Q: The target is a flavodoxin-like domain-containing protein from Archaea, with this sequence: MRHRMRRRFPGGRRRSGRFGRGLRRSLQGEETLTKGIVIFDSKYGNTERVAQALASGLKGEGLEVECVRCDRVPMDRLKEYDFLAIGGPTQYGTISKPLEEFLRRVSPADVRGKKAFAFDTRYADERAGSAAKDIQRRLEPLGLGIVRPHASAIVLGGEGPLEEGAEEAFKRIGADLAKRLR

The starting minibinder is: SPELRELLRLLEDVAEAARRGEPLKAVFRAFRHLAENPELSYLREFAKRFMRANGVDVEEIERHQHAQ

Predicted structure:
């Protein structure tokens, strides 16, 4: 009953003993080595909410994570992140122009060997395309390793809303990503 | 202009794809080309009329292709 509460996550000293036992053992002395950034483009906020849900899931598993619109990414500090999640709306069946321009500015030297994940918002009709497929293809030449296959959140219309449960699903994807990064 | 020639080619692709019952990707390519080449904007209404003449529900596609 209160046993679960006795294991309260604020129990500090346990961060080293409990927190990411594989992470701690594999990365000796590195309590918060994994720093993530979730980078997004969004027109009406639907993709932004998906990005925020993803970031929440990552944070819930102990990653230090920033969630930043692609035009506000501190490009000179990109090399400081160990993990990049990159996502945007599907527009005309493919990657949005702001996100495409962002990816062109990324230097392989800043991201080579790091981990990544691609995502999008899109319509349910598979023939409508998926920006996440295009995004994922663009990450590999940069030397990024894809942690898991890209994922989509479905929008019911151009201004939304998101399909019911989309944010919860992406929070769970964020948690899954964090566990894979350990 | 090469951009005009490409638009015309993309519209022919729409007509062919519409005959197959699968116009969506071809329409997306044509609309993206128009969006990327503002000097062709005077042809947007012509392109939409062409698509409608080929059975495309342009208004439905246009409402949903660039949001989120």
């Amino acid at each position: 009953m209160r046993h679960r509460m006795r294991r309260r996550f604020p129990g500090g000293r346990r961060r080293s003993g409990r927190f990411g036992r594989g992470l701690r053992r594999s990365l000796q002395g590195e309590e918060t080595l994994t720093k993530g950034i979730v980078i997004f483009d969004s027109k009406y906020g639907n993709t932004e909410r998906v990005a925020q849900a993803l970031a929440s899931g990552l944070k819930g598993e102990g990653l230090e994570v920033e969630c930043v619109r692609c035009d506000r990414v501190p490009m000179d500090r990109l090399k400081e992140y160990d993990f990049l999640a990159i996502g945007g709306p599907t527009q005309y069946g493919t990657i949005s122009k702001p996100l495409e321009e962002f990816l062109r500015r990324v230097s392989p030297a800043d991201v080579r060997g790091k981990k990544a994940f691609a995502f999008d918002t899109r319509y349910a009709d598979e023939r409508a395309g998926s920006a996440a497929k295009d995004i994922q293809r663009r990450l590999e030449p940069l030397g990024l390793g894809i942690v898991r296959p890209h994922a989509s959140a479905i929008v019911l219309g151009g201004e939304g809303p998101l399909e019911e449960g989309a944010e919860e699903a992406f929070k769970r994807i964020g948690a899954d990503l964090a566990k894979r990064l350990r | 202009s090469p951009e005009l020639r490409e638009l015309l080619r993309l519209l022919e692709d729409v007509a062919e794809a519409a005959r197959r019952g699968e116009p969506l990707k071809a329409v997306f390519r044509a609309f993206r080309h128009l969006a990327e080449n503002p000097e062709l904007s005077y042809l947007r209404e012509f392109a939409k009329r062409f698509m409608r003449a080929n059975g495309v529900d342009v208004e439905e596609i246009e409402r949903h292709q660039h949001a989120q």

A: All structures and outcomes here are computed rather than measured, so any statement about binding is a prediction drawn from a model of the interface.

Q: The first round is Q65M. Gln65, in the binder's fourth helix, rests against the target's Tyr92. What happens?

A: The calculation strongly favors it, and the change is kept. Met65 still touches Tyr92 and adds a hydrogen bond between their backbones. The binder's tail rearranges: Gln68 loses its bonds to the target's Ser42 and Thr90, while Ala67 bonds to Thr90 and Thr121 and touches Arg122. A flexible, nonpolar side chain probably suits the aromatic ring and helps seat the tail.

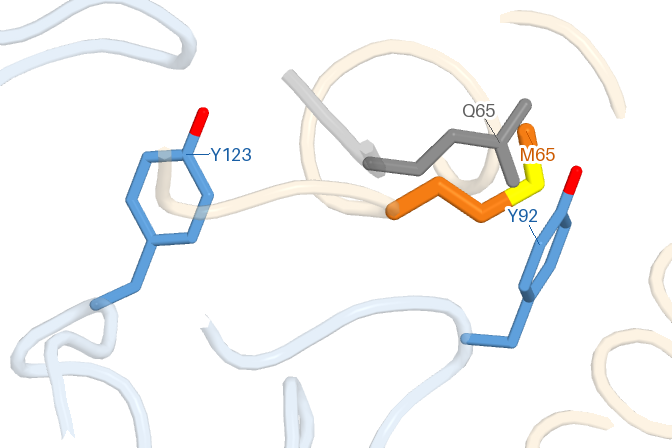
Q65M near the target's Tyr92 and Tyr123, with the old side chain gray, the new one orange and target residues blue. The close-ups each come from a single predicted structure, whose polar contacts are dashed; the text counts only contacts that most of the models share.

Q: What about R32I? Arg32, in the binder's second helix, touches the target's Tyr92, hydrogen-bonds to the Ile95 backbone and forms a salt bridge with Glu100.

A: It scores far below the best design so far, and the model cannot place the binder with confidence. Isoleucine is short and uncharged, so it likely forfeits both polar links.

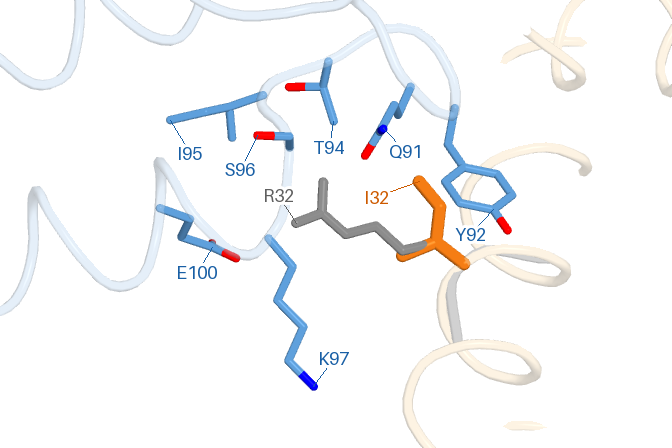
R32I, laid onto the earlier design's pose, near the target's Tyr92, Ile95 and Glu100.

Q: And A67G? In the binder's tail, Ala67 bonds through its backbone to the target's Thr90 and Thr121 and lies against Arg122 and Tyr123.

A: The predicted effect is negative. Gly67 trades those contacts for a backbone bond to the target's Gln91, and the binder's Arg63 loses its bond to Tyr123. Without alanine's methyl group, the more flexible tail may slip out of position.

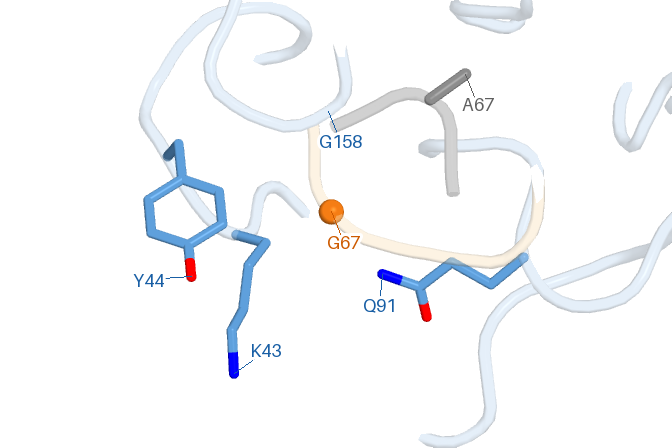
A67G, with the old binder laid onto the new pose, near the target's Lys43, Tyr44, Gln91 and Gly158.

Q: Next is H66L. The binder's His66, also in the tail, touches the target's Gln91 and Tyr92, and its backbone bonds to Tyr123.

A: The modelled interaction gets weaker. Leu66 contacts Tyr92 and bonds to its backbone, but the binder's Met65 loses its own hold there. Leucine seems to displace a useful neighbor, and it cannot offer histidine's polar ring.

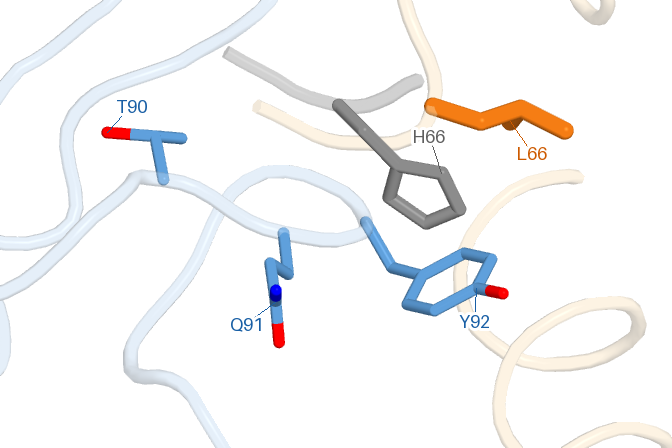
H66L beside the target's Thr90, Gln91 and Tyr92.

Q: How does R32Y fare, with tyrosine replacing the arginine that reaches the target's Tyr92, Ile95 and Glu100?

A: It is predicted to be very harmful, again with no reliable placement of the binder. Tyrosine is large and can donate a hydrogen bond, but it has no positive charge for Glu100. Both replacements suggest that arginine's charge and reach matter.

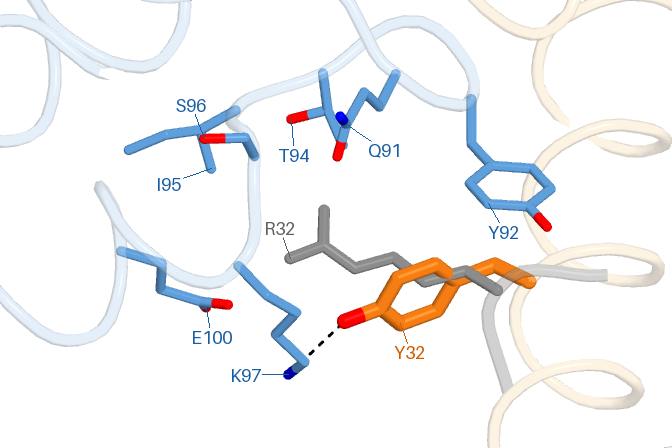
R32Y near the target's Tyr92, Ile95, Lys97 and Glu100.

Q: The next round is L24N/R63P. The binder's Leu24, in the second helix, leans on the target's Arg127, and Arg63, in the fourth, bonds through its backbone to Tyr123.

A: The pair is strongly disfavored by the calculation. Asn24 hydrogen-bonds to the Arg127 backbone, Pro63 only grazes Tyr123, and the binder's Ala67 loses its bond to Thr121. Proline may distort the helix leading into the tail, but the effects of the two changes cannot be separated.

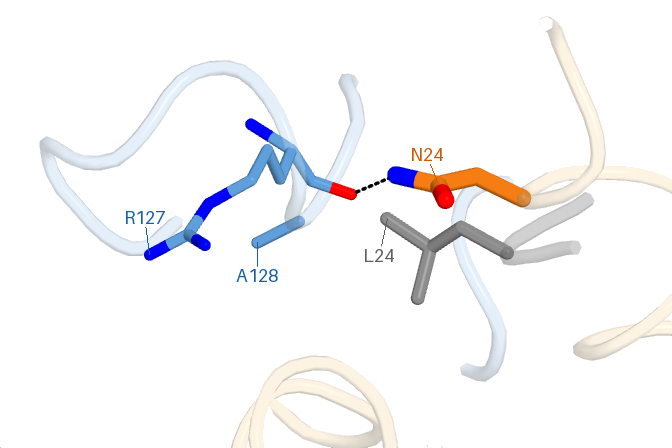
L24N beside the target's Arg127 and Ala128.

Q: What does A35P do? Ala35 sits in the binder's second helix, against the target's Tyr92.

A: The predicted effect is large and negative. Pro35 has no lasting contact with the target, and the binder's Gln68 loses its bonds to Asn46 and Gln91. Proline lacks the backbone NH a helix needs, so it probably disturbs the surface that holds Tyr92.

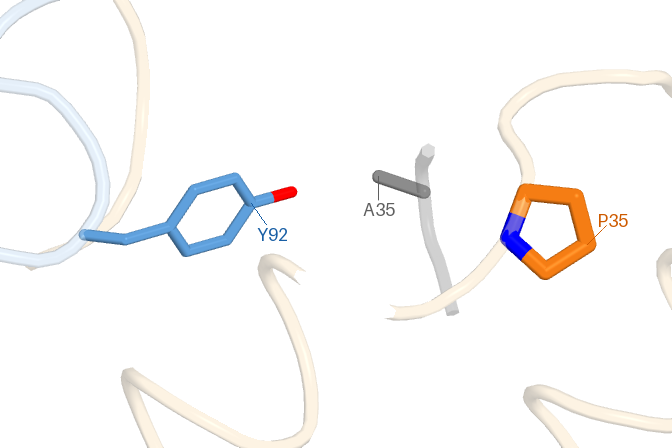
A35P beside the target's Tyr92.

Q: Now R63Y on its own. The binder's Arg63 meets the target only through that backbone bond to Tyr123.

A: This scores far below the best design so far. Tyr63 keeps the same bond, so the contacts do not explain the drop.

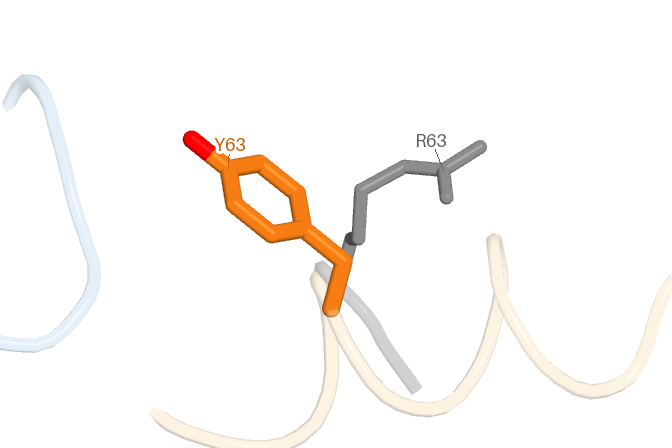
R63Y, with no target residue close enough to be drawn.

Q: What about M65D? The binder's Met65 lies against the target's Tyr92 and shares a backbone bond with it.

A: The modelled interaction gets much weaker. Asp65 still touches Tyr92, but the backbone bond goes, as do those from the binder's Ala67 to Thr90 and Thr121. A short, charged side chain is likely a poor partner for the ring, in keeping with methionine's advantage over glutamine.

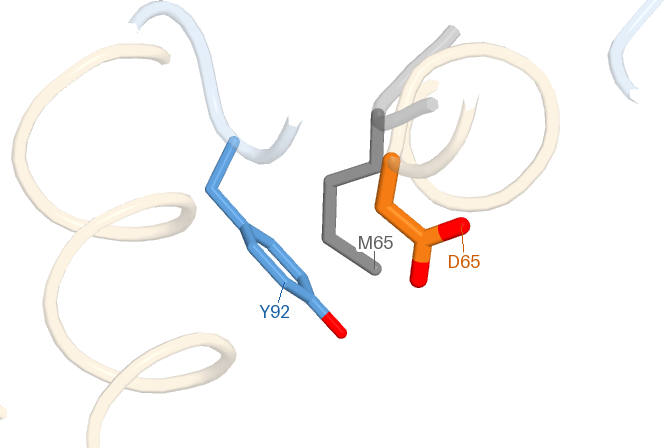
M65D beside the target's Tyr92.

Q: Then Q68M. Gln68, the binder's last residue, touches the target's Lys43, Tyr44, Pro89 and Gln91, and hydrogen-bonds with Asn46, Gln91 and Gly158.

A: The calculation disfavors it. Met68 keeps those contacts except for the hydrogen bond to Gln91. A long, nonpolar side chain may be ill suited to this largely polar site.

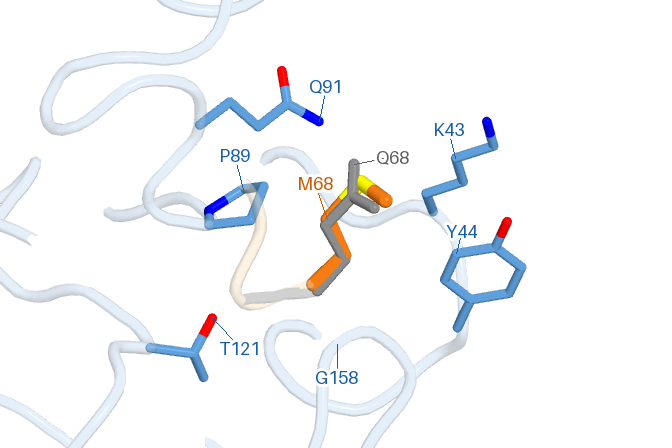
Q68M among the target's Lys43, Tyr44, Pro89, Gln91 and Gly158.

Q: And R63H, at the binder arginine whose backbone bonds to the target's Tyr123?

A: It is predicted to be very harmful. His63 hardly reaches Tyr123, the binder's His64 comes off that ring, and the tail loses bonds to the target's Thr121 and Asn46. Arginine may support the end of the helix better than either ring-bearing replacement, though the contacts do not show how.

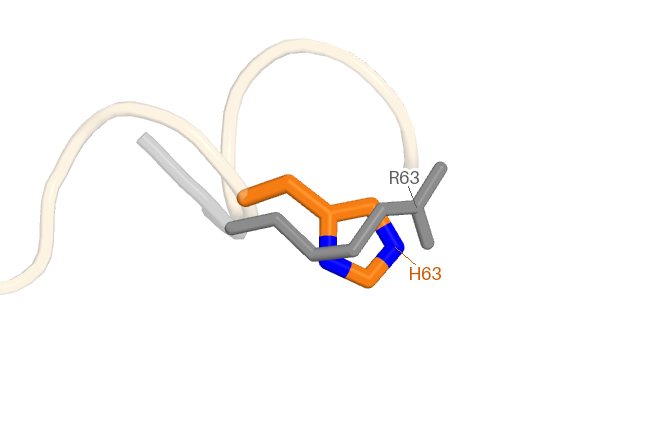
R63H, with no target residue near enough to be shown.

Q: What happens with Q68F? It replaces the binder's terminal glutamine, which lies by the target's Lys43, Tyr44 and Pro89 and bonds with Asn46, Gln91 and Gly158.

A: The predicted effect is strongly negative. Phe68 moves over to the target's Thr90, Thr121, Arg122, Tyr123, Val155, Gly157 and Gly158, without the old hydrogen bonds. The binder's Ala67 loses its hold on Thr121 and Tyr123, so the bulky ring probably intrudes on its space.

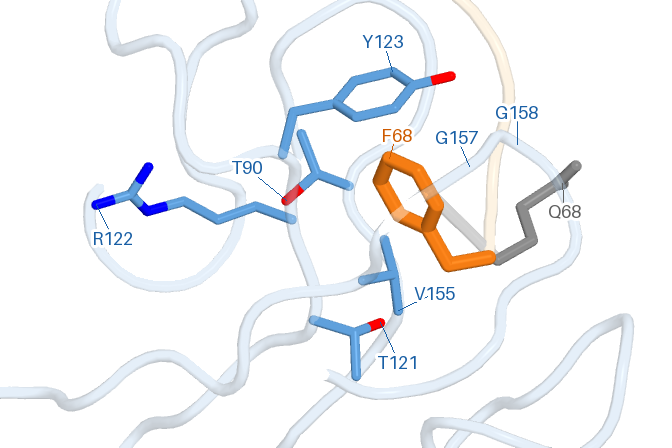
Q68F among the target's Thr90, Thr121, Arg122, Tyr123 and Val155.

Q: The next round is E36D/Q68G. Glu36, in the binder's second helix, just brushes the target's Lys97, while Gln68 has those same contacts from Lys43 to Gly158.

A: The pair scores above the best design so far, and both changes are carried forward. Asp36 settles against Lys97, and Gly68 keeps only the backbone bond with Gly158. The binder's His66 gains a hydrogen bond to the target's Gln91, and Ala67 now presses on Thr90. The shorter acid may meet the lysine better, or glycine may give the tail room, but neither change is tested alone.

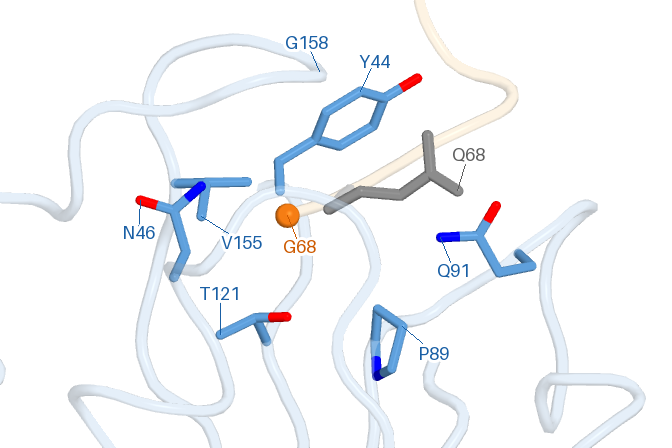
Q68G near the target's Tyr44, Asn46, Pro89, Gln91 and Gly158.

Q: How about K48R? Lys48, in the binder's third helix, makes no sustained contact with the target.

A: It is predicted to be helpful and is kept. Arg48 has no sustained contact either, so the interface does not account for the gain. Arginine keeps the charge and might steady the binder's own fold.

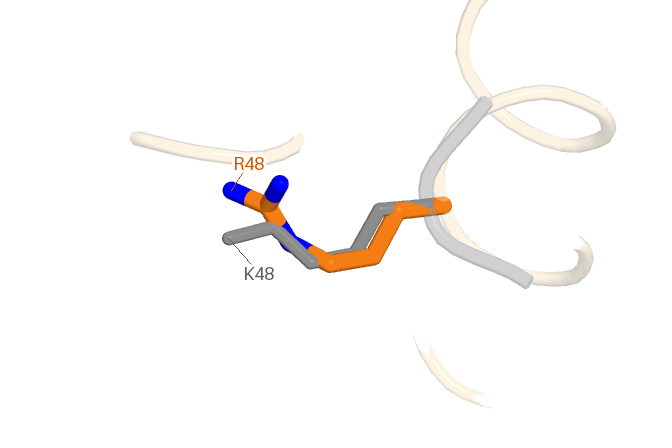
K48R, with no target residue close enough to appear.

Q: What does A67I do? The binder's Ala67 now touches the target's Thr90, Arg122 and Tyr123, with backbone bonds to Thr90 and Thr121.

A: The modelled interaction gets weaker. Ile67 also reaches the target's Pro89 and Val155, but its backbone bonds to Gln91 in place of Thr121. The binder's His66 loses its bond to Gln91, and Asp36 leaves Lys97. The branched side chain may shift the tail at a cost that the extra contact does not repay.

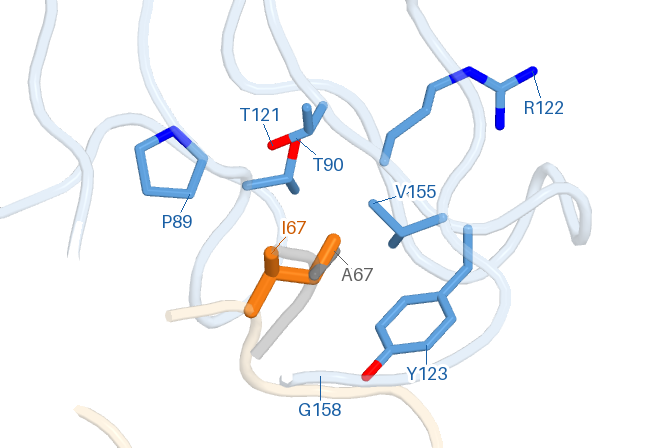
A67I among the target's Pro89, Thr90, Thr121, Arg122, Tyr123 and Val155.

Q: And A67E, at the same binder alanine, tucked against the target's Thr90, Arg122 and Tyr123 and bonded to Thr121?

A: The calculation strongly disfavors it. Glu67 leaves that site for a salt bridge with the target's Lys43 and backbone bonds with Gln91 and Gly158. The binder's His66 moves toward Thr90 and Thr121, and Met65 loses its backbone bond with Tyr92. A long, charged side chain apparently fits poorly here and pulls the tail out of register.

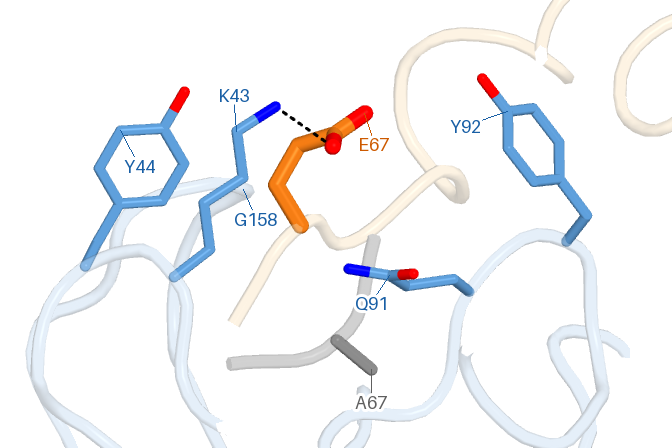
A67E, with the old binder laid onto the new pose, near the target's Lys43, Gln91, Tyr92 and Gly158.

Q: What about H66M? The binder's His66 touches the target's Gln91 and Tyr92, hydrogen-bonds to Gln91, and bonds through its backbone to Tyr123.

A: It scores below the best design so far. Met66 keeps most of this and also touches the target's Lys43, but the hydrogen bond to Gln91 is gone. As with leucine, a nonpolar side chain seems an incomplete substitute for a polar ring.

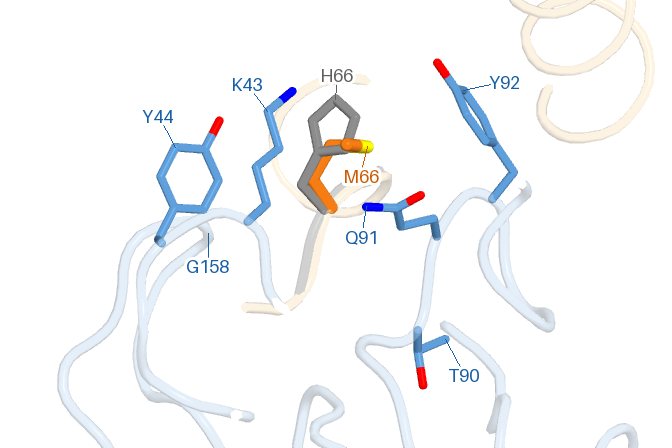
H66M near the target's Lys43, Gln91 and Tyr92.

Q: Which design is best overall?

A: The one carrying E36D/K48R/Q65M/Q68G. It scores far above the start, and its interface is predicted with confidence.

Its sequence is: SPELRELLRLLEDVAEAARRGEPLKAVFRAFRHLADNPELSYLREFARRFMRANGVDVEEIERHMHAG

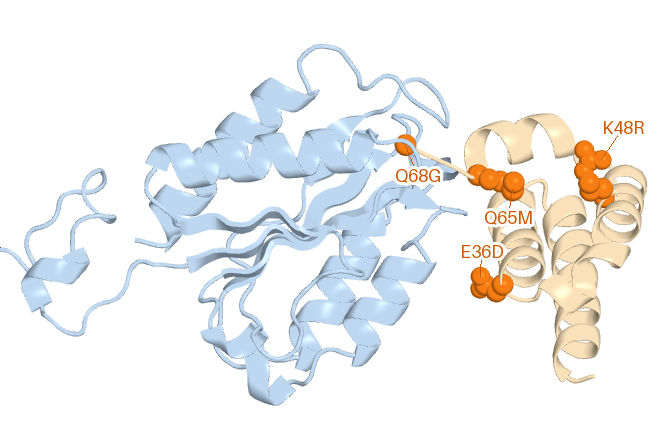
The whole final complex, with the target pale blue, the binder pale orange and side chains that differ from the start as orange spheres.

Q: So what does this target want from a binder?

A: The predictions favor enclosing the target's Tyr92 with the binder's Phe28, Phe31, Ala35 and a flexible, nonpolar Met65. Nearby, the binder's Leu24 rests on Arg127, though neither it nor the phenylalanines are varied alone. Position 32 needs a long, positive side chain to reach the target's Glu100 and the Ile95 backbone, and the binder's Asp36 ends up in a salt bridge with Lys97.

The tail holds on largely through backbone hydrogen bonds, and its side chains probably serve to keep these aligned. The predictions favor a polar histidine at 66 beside the target's Gln91 and a small alanine at 67 against Thr90, Arg122 and Tyr123. They favor glycine at 68 by Gly158, at least together with Asp36. They also prefer arginine at 48 and 63, for reasons the contacts leave open.

They disfavor proline at 35, uncharged replacements at 32, rings at 63, acids at 65 or 67, nonpolar replacements at 66, glycine or isoleucine at 67, and large nonpolar side chains at 68. In these models, extra contact does not help when it moves the tail's backbone out of place.